The target is the GTP-dependent dephospho-CoA kinase of Pyrobaculum arsenaticum. The site spans helices, loops and short stretches of strand, where charged side chains lie beside nonpolar patches.

Target sequence: MTCYKLSRRRDLFAFPYPLTVWRDPPRSVEVVRDFVESYDIRHIYTVGDVVTRNFLEYGLAPTSVAVDEKTRRGIKVEGLGLYKRVIRVNNPPGYITEEAWAAVEEAVEGGVLIKVDGEEDMLSLAFIKLAPPRSVVAYGHYLGALVAIPVDWYRDSILRLFNYLEQCQQKA

Starting antibody Fv: VH: EVQLLESGGDLVQPGGSLRLSCAASGFTFSSYAMSWVRQAPGKGLEWVSYISGSGGRTNYADSVKGRFTISRDNSQNTLYLQMNSLRVEDTAVYICAKDWMYWYGYFDYWGQGTLVTVSS VL: DIQMTQSPSSLSASVGDRVTITCRASQGISSWLAWFQQKPGKAPKSLIYAASKLEDKVPTQFSGSGSGTDFTLTISSLQPEDFATYYCQQYYDYPYTFGGGTKVEIK

Predicted structure:
Amino acid sequence: MTCYKLSRRRDLFAFPYPLTVWRDPPRSVEVVRDFVESYDIRHIYTVGDVVTRNFLEYGLAPTSVAVDEKTRRGIKVEGLGLYKRVIRVNNPPGYITEEAWAAVEEAVEGGVLIKVDGEEDMLSLAFIKLAPPRSVVAYGHYLGALVAIPVDWYRDSILRLFNYLEQCQQKA
Amino acid sequence: EVQLLESGGDLVQPGGSLRLSCAASGFTFSSYAMSWVRQAPGKGLEWVSYISGSGGRTNYADSVKGRFTISRDNSQNTLYLQMNSLRVEDTAVYICAKDWMYWYGYFDYWGQGTLVTVSS
Amino acid sequence: DIQMTQSPSSLSASVGDRVTITCRASQGISSWLAWFQQKPGKAPKSLIYAASKLEDKVPTQFSGSGSGTDFTLTISSLQPEDFATYYCQQYYDYPYTFGGGTKVEIK
């Protein structure tokens, strides 16, 4: 069981890692669809309300998803009922809490909607760490791009970001 | 409600051809992979073929490669199976199955099936 | 190809009995295994995905367990509607493959 807190080098967490798609939806989702079909990607995980809504709306249903409470009503109406297992976790900004980590451990097996009280952004790192081979983890870049990480190619590079996290006690 | 309705099963002679259809409703068809699964009389289930939501990726069981072609028409919400060079061992009920996700491999909904009989 | 060996091929049981059905994969498939129920002349019905997760509206007498190569479907107390044939299916890799089936008959 694991808890992490962002400590330093926040700039590296904002780097637009490959693959970064500088296109508006639905085009951004279409690029990812072409990629997953061309490279036999079996699992798609989305982190964030906008990314998740776009993938569901434009027909690339993710294996599991993580969203926060802020847009819950709108997102649920647009396809979140697909996910048969719903896990609610607390996750303060800049953390990956023990319960969030455990939720991602379950979610990588598929069919899970993680509802985050707090911020879900850091869960993308947990997904990148824990996803099986032939997975893509997708999240939004603050400049408006879609980031889609194929874990077979880039997991080890991205996991170096854990050097800038600290182990923490479970935050209540 | 998800509904899958197969059609096109018939009696054909060995070496013949047949095209099966599966009409889909109750979900956004293009968002999900689809499969054909068959069941010979009194036998178990055998996966036949898979197609991605866009139709851009297909896969086949070895027993049917080169003879069967899976396709889909997303504008008409219809899945197809073109069966050529049919053999007696292809005799089965052919069942349309919906992937739970775009490309997951677990089938959450199944059709009733259509019977294909190959005999001389 | 990943072969799925399912046992027993059939069994006879009475209402209220505990029934255990096993499925073995020829290689590791993690937890990517499903269980289906099929009644004569009917389409298969999905019961369990990811080895242990119950499908919506599936009664709680059904449970699944296992990972890797060895998997079990348990019916804790058979009901009259549970007499059917049960199949496991791996979805780890192509071609997807099914076990040979287990017919559960009334004693």

All structures and binding effects described here are computed, and none is measured. Binder residues are marked heavy or light, and all others belong to the target. Numbering runs sequentially along each chain rather than by an antibody scheme. Each trial mutates the template, meaning the best design so far.

## Trial 1

Problem: Would heavy p.Ser30Asp + p.Tyr50Ala + p.Asn59Tyr be worth keeping?

Solution: Yes, predicted binding improves, and this becomes the template. Heavy Asn59 has no lasting contact, whereas the longer tyrosine reaches target Asp40 with a hydrogen bond. Heavy position 30 still only grazes Gly59, and heavy position 50 stays out of steady contact. The new bond plausibly helps, though no mutation is tested alone.

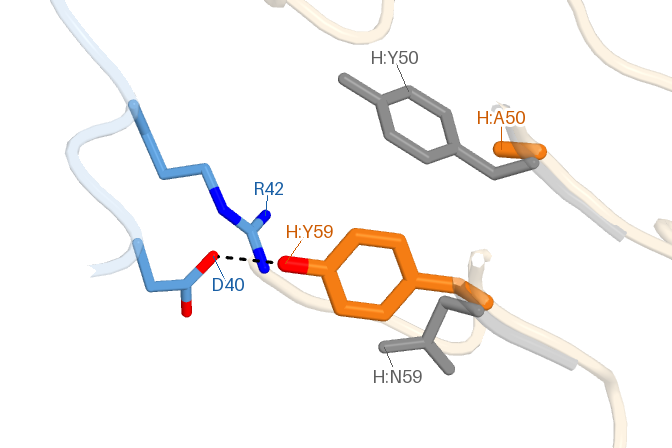
Heavy p.Asn59Tyr + p.Tyr50Ala, with old side chains gray, new ones orange, and target Asp40 and Arg42 blue. These views use one predicted model apiece and draw its polar contacts as dashes; the discussion ignores those that don't recur across predictions.

## Trial 2

Problem: Does heavy p.Asp30Ser + p.Gly53Pro improve, impair or maintain binding?

Solution: It is predicted to maintain binding, and the template stays. Heavy Pro53 only brushes target Glu37. The backbone of heavy Ser54 gains a hydrogen bond to that glutamate while heavy Tyr102 loses one, so the changes may cancel.

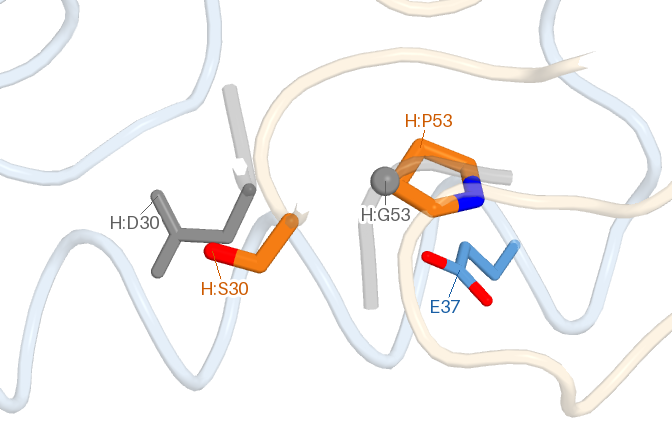
Heavy p.Gly53Pro + p.Asp30Ser with target Glu37.

## Trial 3

Problem: Does heavy p.Ser52Lys + p.Tyr102Lys + p.Trp103Arg help or hurt?

Solution: It hurts predicted binding severely and is discarded. In the template, heavy Ser52 and Tyr102 hydrogen-bond to target Glu37, and heavy Trp103 rests against Glu37 and Arg42. The variant cannot be placed reliably, so its contacts are unknown. Flexible cations probably replace the rings poorly, especially near target Arg33 and Arg42.

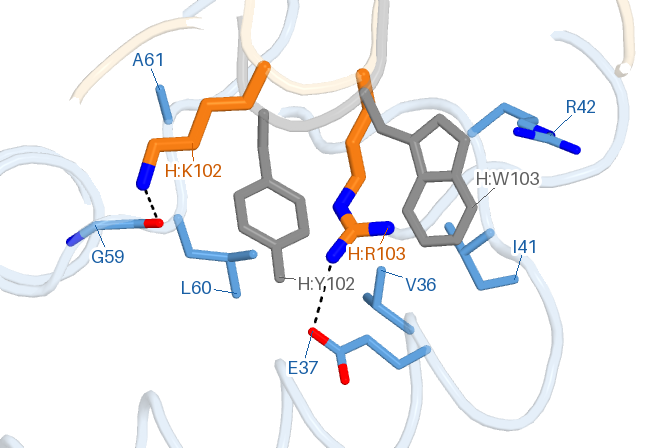
Heavy p.Tyr102Lys + p.Trp103Arg with target Glu37, Arg42 and Leu60.

## Trial 4

Problem: Is heavy p.Asp30Ser + p.Trp103Phe + p.Gly105Asp predicted to give the better binder?

Solution: No, it is predicted to be far worse, and the template stands. No dependable binding arrangement emerges. The smaller ring could weaken packing against target Glu37 and Arg42. Alternatively, although heavy Gly105 has no stable contact, its loop may need glycine's small size and backbone freedom.

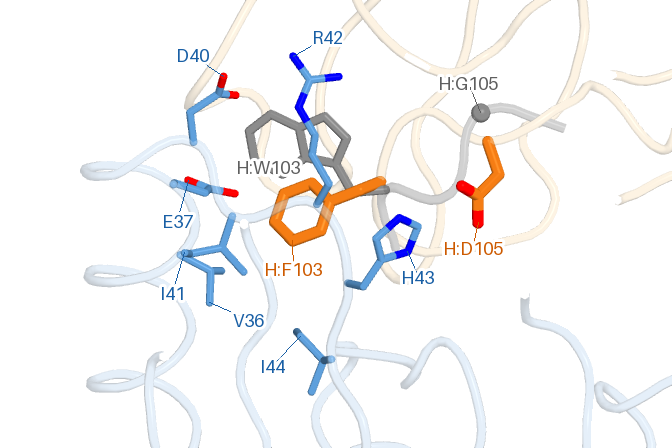
Heavy p.Trp103Phe + p.Gly105Asp with target Glu37, Asp40 and Arg42.

## Trial 5

Problem: If heavy p.Gly53His + p.Arg57Lys + light p.Ala50Asn were adopted, would it be worth keeping?

Solution: No, predicted binding declines, so it is dropped. Heavy His53 hydrogen-bonds to target Arg33, heavy Lys57 forms a salt bridge with Asp40, and light Asn50 bonds to Glu109. However, heavy Tyr102 loses its Arg33 packing and Glu37 bond, and heavy Trp103 comes off Glu37. The added polar contacts may not repay this disturbance of the rings.

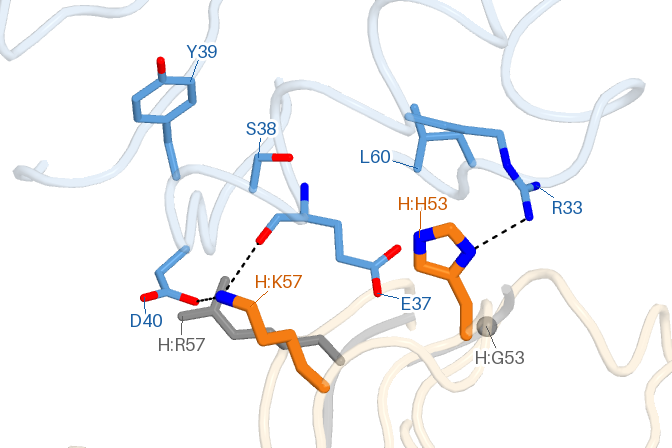
Heavy p.Arg57Lys + p.Gly53His with target Arg33, Glu37 and Asp40.

## Trial 6

Problem: Is heavy p.Asp30Ser + p.Trp103Phe + light p.Ser30Arg likely to improve, impair or maintain binding?

Solution: It is expected to improve binding and becomes the template. Heavy Phe103 preserves the packing against target Glu37 and Arg42. Light Arg30 forms a salt bridge with Glu109 where serine had no regular partner, and light Ser31 and Trp32 gain hydrogen bonds to the same residue.

Both heavy mutations also occur in trial 4, which suggests that heavy Asp105 causes the loss there, although light Arg30 also distinguishes the two variants.

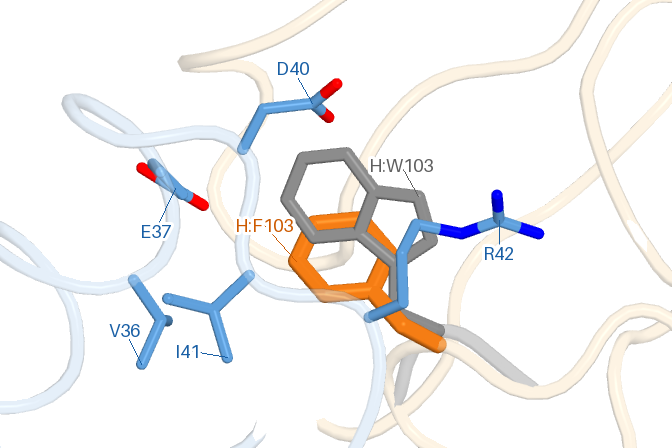
Heavy p.Trp103Phe with target Val36, Glu37 and Arg42.

## Trial 7

Problem: Does heavy p.Lys98Arg + p.Met101Phe + light p.Tyr92Asn help or hurt?

Solution: It hurts modelled binding and is not kept. Heavy Phe101 retains methionine's contacts with target Thr63, Leu82 and Tyr83 and adds Pro62 and Gly111. The backbone of light Asn92 bonds to Arg42, while heavy Arg98 merely skims Leu82. Elsewhere, heavy Tyr102 loses its backbone bond with Ala61, and heavy Ser52 and Arg57 each lose a Glu37 contact. Those losses may outweigh the gains.

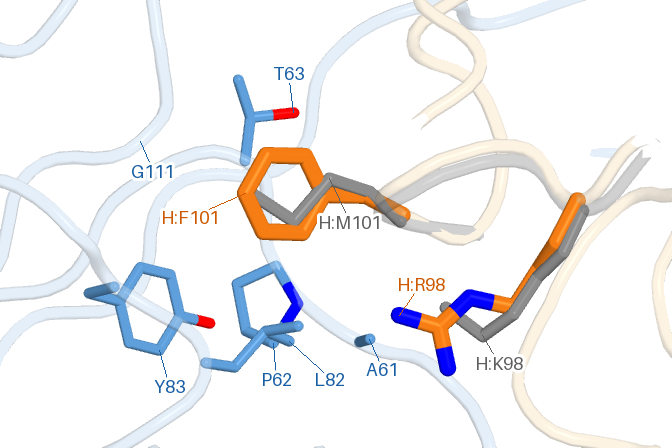
Heavy p.Met101Phe + p.Lys98Arg with target Pro62, Thr63, Leu82 and Tyr83.

## Trial 8

Problem: Is the heavy p.Met101Leu + p.Phe103Leu + p.Tyr104Asn variant predicted to be the better binder?

Solution: No, it is predicted to be much worse and is set aside. Heavy Leu101 keeps only target Thr63, heavy Leu103 scarcely reaches Ile41 and Arg42, and heavy Asn104 trades tyrosine's packing and Glu109 bond for a backbone bond to Arg42. Heavy Trp100 also loses hold of Leu82 and Lys84. The shorter side chains probably leave this surface poorly covered.

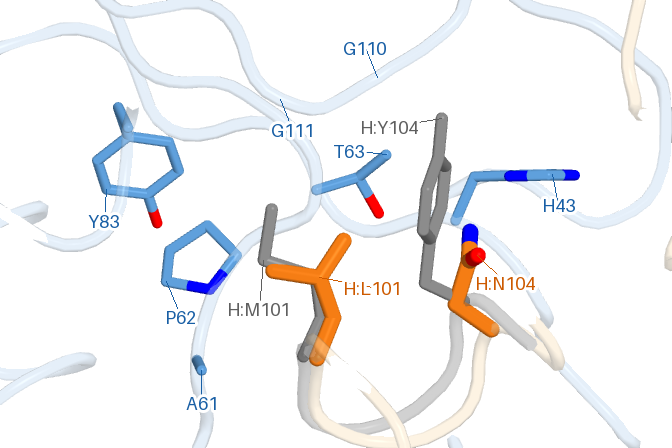
Heavy p.Met101Leu + p.Tyr104Asn with target Thr63, Tyr83 and Gly110.

## Trial 9

Problem: Would heavy p.Ser31Asn + p.Met101Phe + light p.Tyr92Asn be worth adopting?

Solution: Yes, predicted binding improves slightly, making this the template. Heavy Asn31 lies against target Gly59 as serine does, and its amide adds hydrogen bonds to the backbones of Leu56 and Gly59. Heavy Phe101 again covers more surface than methionine, while light Asn92 just grazes Arg134.

Trial 7 shares two of these mutations, so the difference lies in retaining heavy Lys98, adding heavy Asn31, or both.

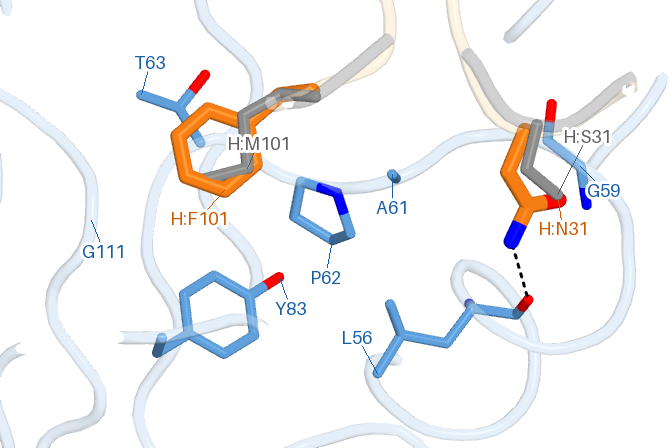
Heavy p.Met101Phe + p.Ser31Asn with target Leu56, Gly59, Pro62 and Tyr83.

## Trial 10

Problem: Does heavy p.Asn31Ser + p.Ala50Ser + light p.Asn92Glu improve, impair or maintain binding?

Solution: It maintains computed binding, leaving the template unchanged. Heavy Ser31 gives up the bonds to target Leu56 and Gly59, and heavy Ser50 has no lasting contact. Light Glu92 gains a backbone bond to Arg134. Either that compensates, or the lost bonds contribute little.

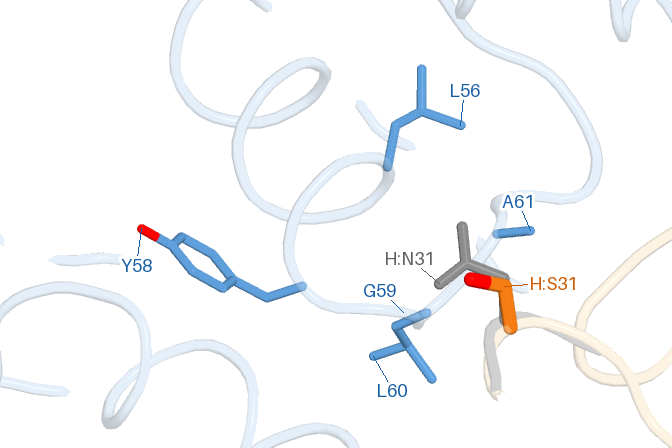
Heavy p.Asn31Ser with target Leu56 and Gly59.

## Trial 11

Problem: Does heavy p.Arg57Lys help or hurt?

Solution: Neither, by prediction, so the template keeps arginine. Lysine preserves the salt bridge with target Asp40 and the packing against Glu37, but loses the bond to the Glu37 backbone. This lone mutation suggests that arginine's extra hydrogen-bonding capacity is dispensable here.

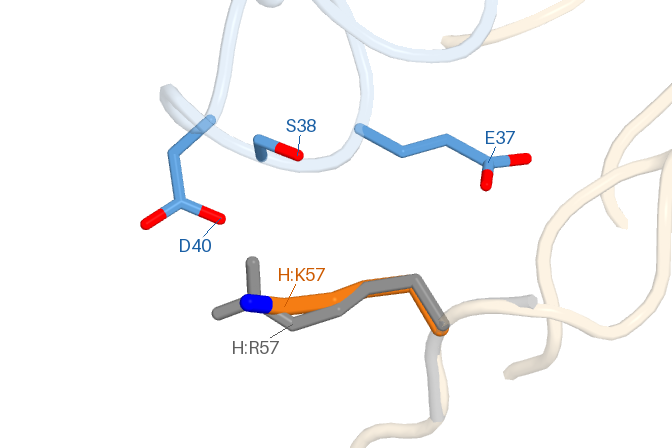
Heavy p.Arg57Lys with target Glu37, Ser38 and Asp40.

## Trial 12

Problem: Is heavy p.Asn31Ser + p.Ser54Thr + light p.Asn92Glu predicted to bind better?

Solution: No, it is predicted to be comparable and is not carried forward. Heavy Thr54 keeps a hydroxyl for bonding to target Glu37 and adds packing and a backbone bond there. Heavy Ser31 lacks asparagine's two bonds, and light Glu92 hardly meets Arg134. Small gains and losses may balance.

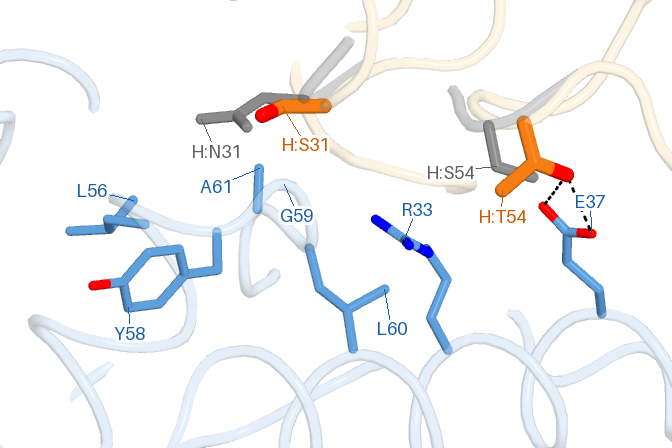
Heavy p.Asn31Ser + p.Ser54Thr with target Arg33, Glu37, Leu56 and Gly59.

## Trial 13

Problem: Would heavy p.Asn31Ser + light p.Ala50Tyr + p.Asn92Glu be worth keeping?

Solution: Not especially; predicted binding barely changes, and the template stays. Light Tyr50 lies against target Glu109, which alanine only brushes, while light Glu92 remains marginal. Lost bonds at heavy positions 31 and 57, with reduced packing by heavy Trp100 and Tyr102, may offset the added ring.

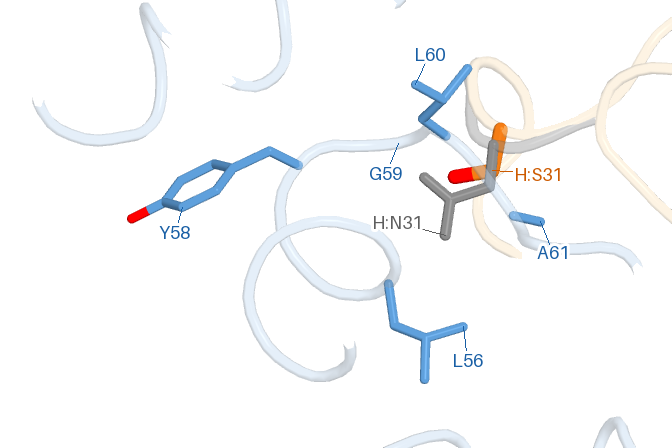
Heavy p.Asn31Ser with target Leu56, Tyr58 and Gly59.

## Trial 14

Problem: Is heavy p.Gly56His + p.Arg57His likely to improve, impair or maintain binding?

Solution: It is expected to maintain binding, so the template holds. Heavy His56 only skims target Glu37, while heavy His57 packs and hydrogen-bonds there but loses the Asp40 salt bridge. Light Lys53 and Asp56 also lose a salt bridge each. The contacts do not explain why this costs so little.

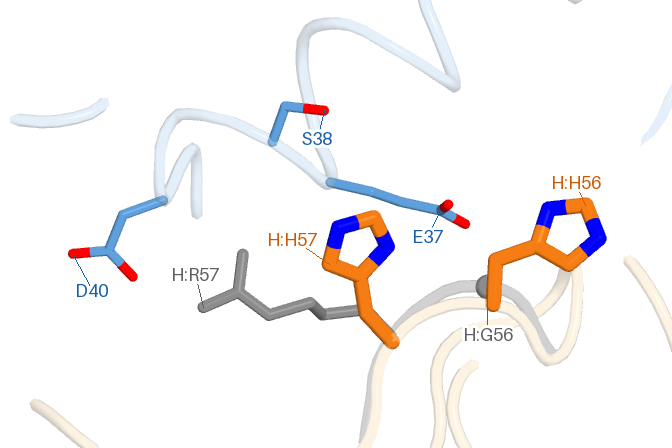
Heavy p.Arg57His + p.Gly56His with target Glu37, Ser38 and Asp40.

## The resulting design

The best design comes from trial 9 and is predicted to bind far better than the start, with a confidently modelled interface. It carries heavy p.Ser31Asn + p.Tyr50Ala + p.Asn59Tyr + p.Met101Phe + p.Trp103Phe and light p.Ser30Arg + p.Tyr92Asn.

Final sequence: VH: EVQLLESGGDLVQPGGSLRLSCAASGFTFSNYAMSWVRQAPGKGLEWVSAISGSGGRTYYADSVKGRFTISRDNSQNTLYLQMNSLRVEDTAVYICAKDWFYFYGYFDYWGQGTLVTVSS VL: DIQMTQSPSSLSASVGDRVTITCRASQGIRSWLAWFQQKPGKAPKSLIYAASKLEDKVPTQFSGSGSGTDFTLTISSLQPEDFATYYCQQYNDYPYTFGGGTKVEIK

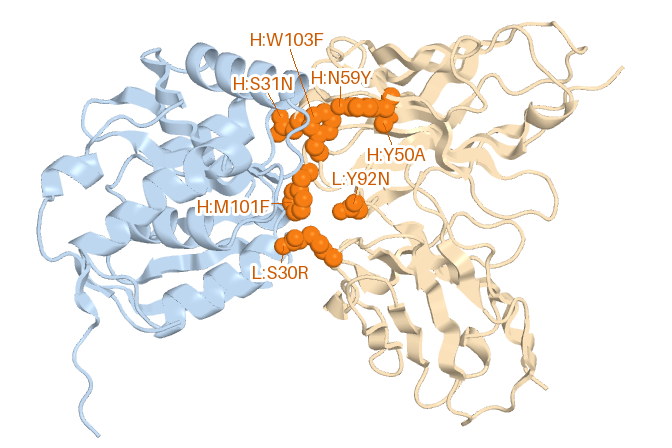
The final complex, with the target pale blue, the binder pale orange, and side chains that differ from the start as orange spheres.

## What does this target want?

The predictions favor a bulky, aromatic run at heavy positions 100 to 104. Heavy Trp100 and Phe101 cover the patch around target Leu82 and Gly111, heavy Tyr102 and Phe103 meet the region around Glu37, and heavy Tyr104 lies against Thr63 and Gly110. Heavy position 103 accepts tryptophan or phenylalanine.

Around this core, they favor polar partners: hydroxyls at heavy positions 52 and 54 for target Glu37, heavy Tyr59 for Asp40, light Lys53 for Glu106 and Glu109, and acidic light residues 55, 56 and 93 for Lys84, Arg42 and Arg134. Light Arg30 accompanies a gain, though its salt bridge is absent from the final model. Heavy positions 31 and 57 appear tolerant of the alternatives tried.

The predictions disfavor shrinking several core side chains together or swapping their rings for cations. Heavy p.Gly105Asp and p.Lys98Arg are also suspect, though neither is tested alone. Extra contacts at the rim seem a poor trade when they unsettle the aromatic core.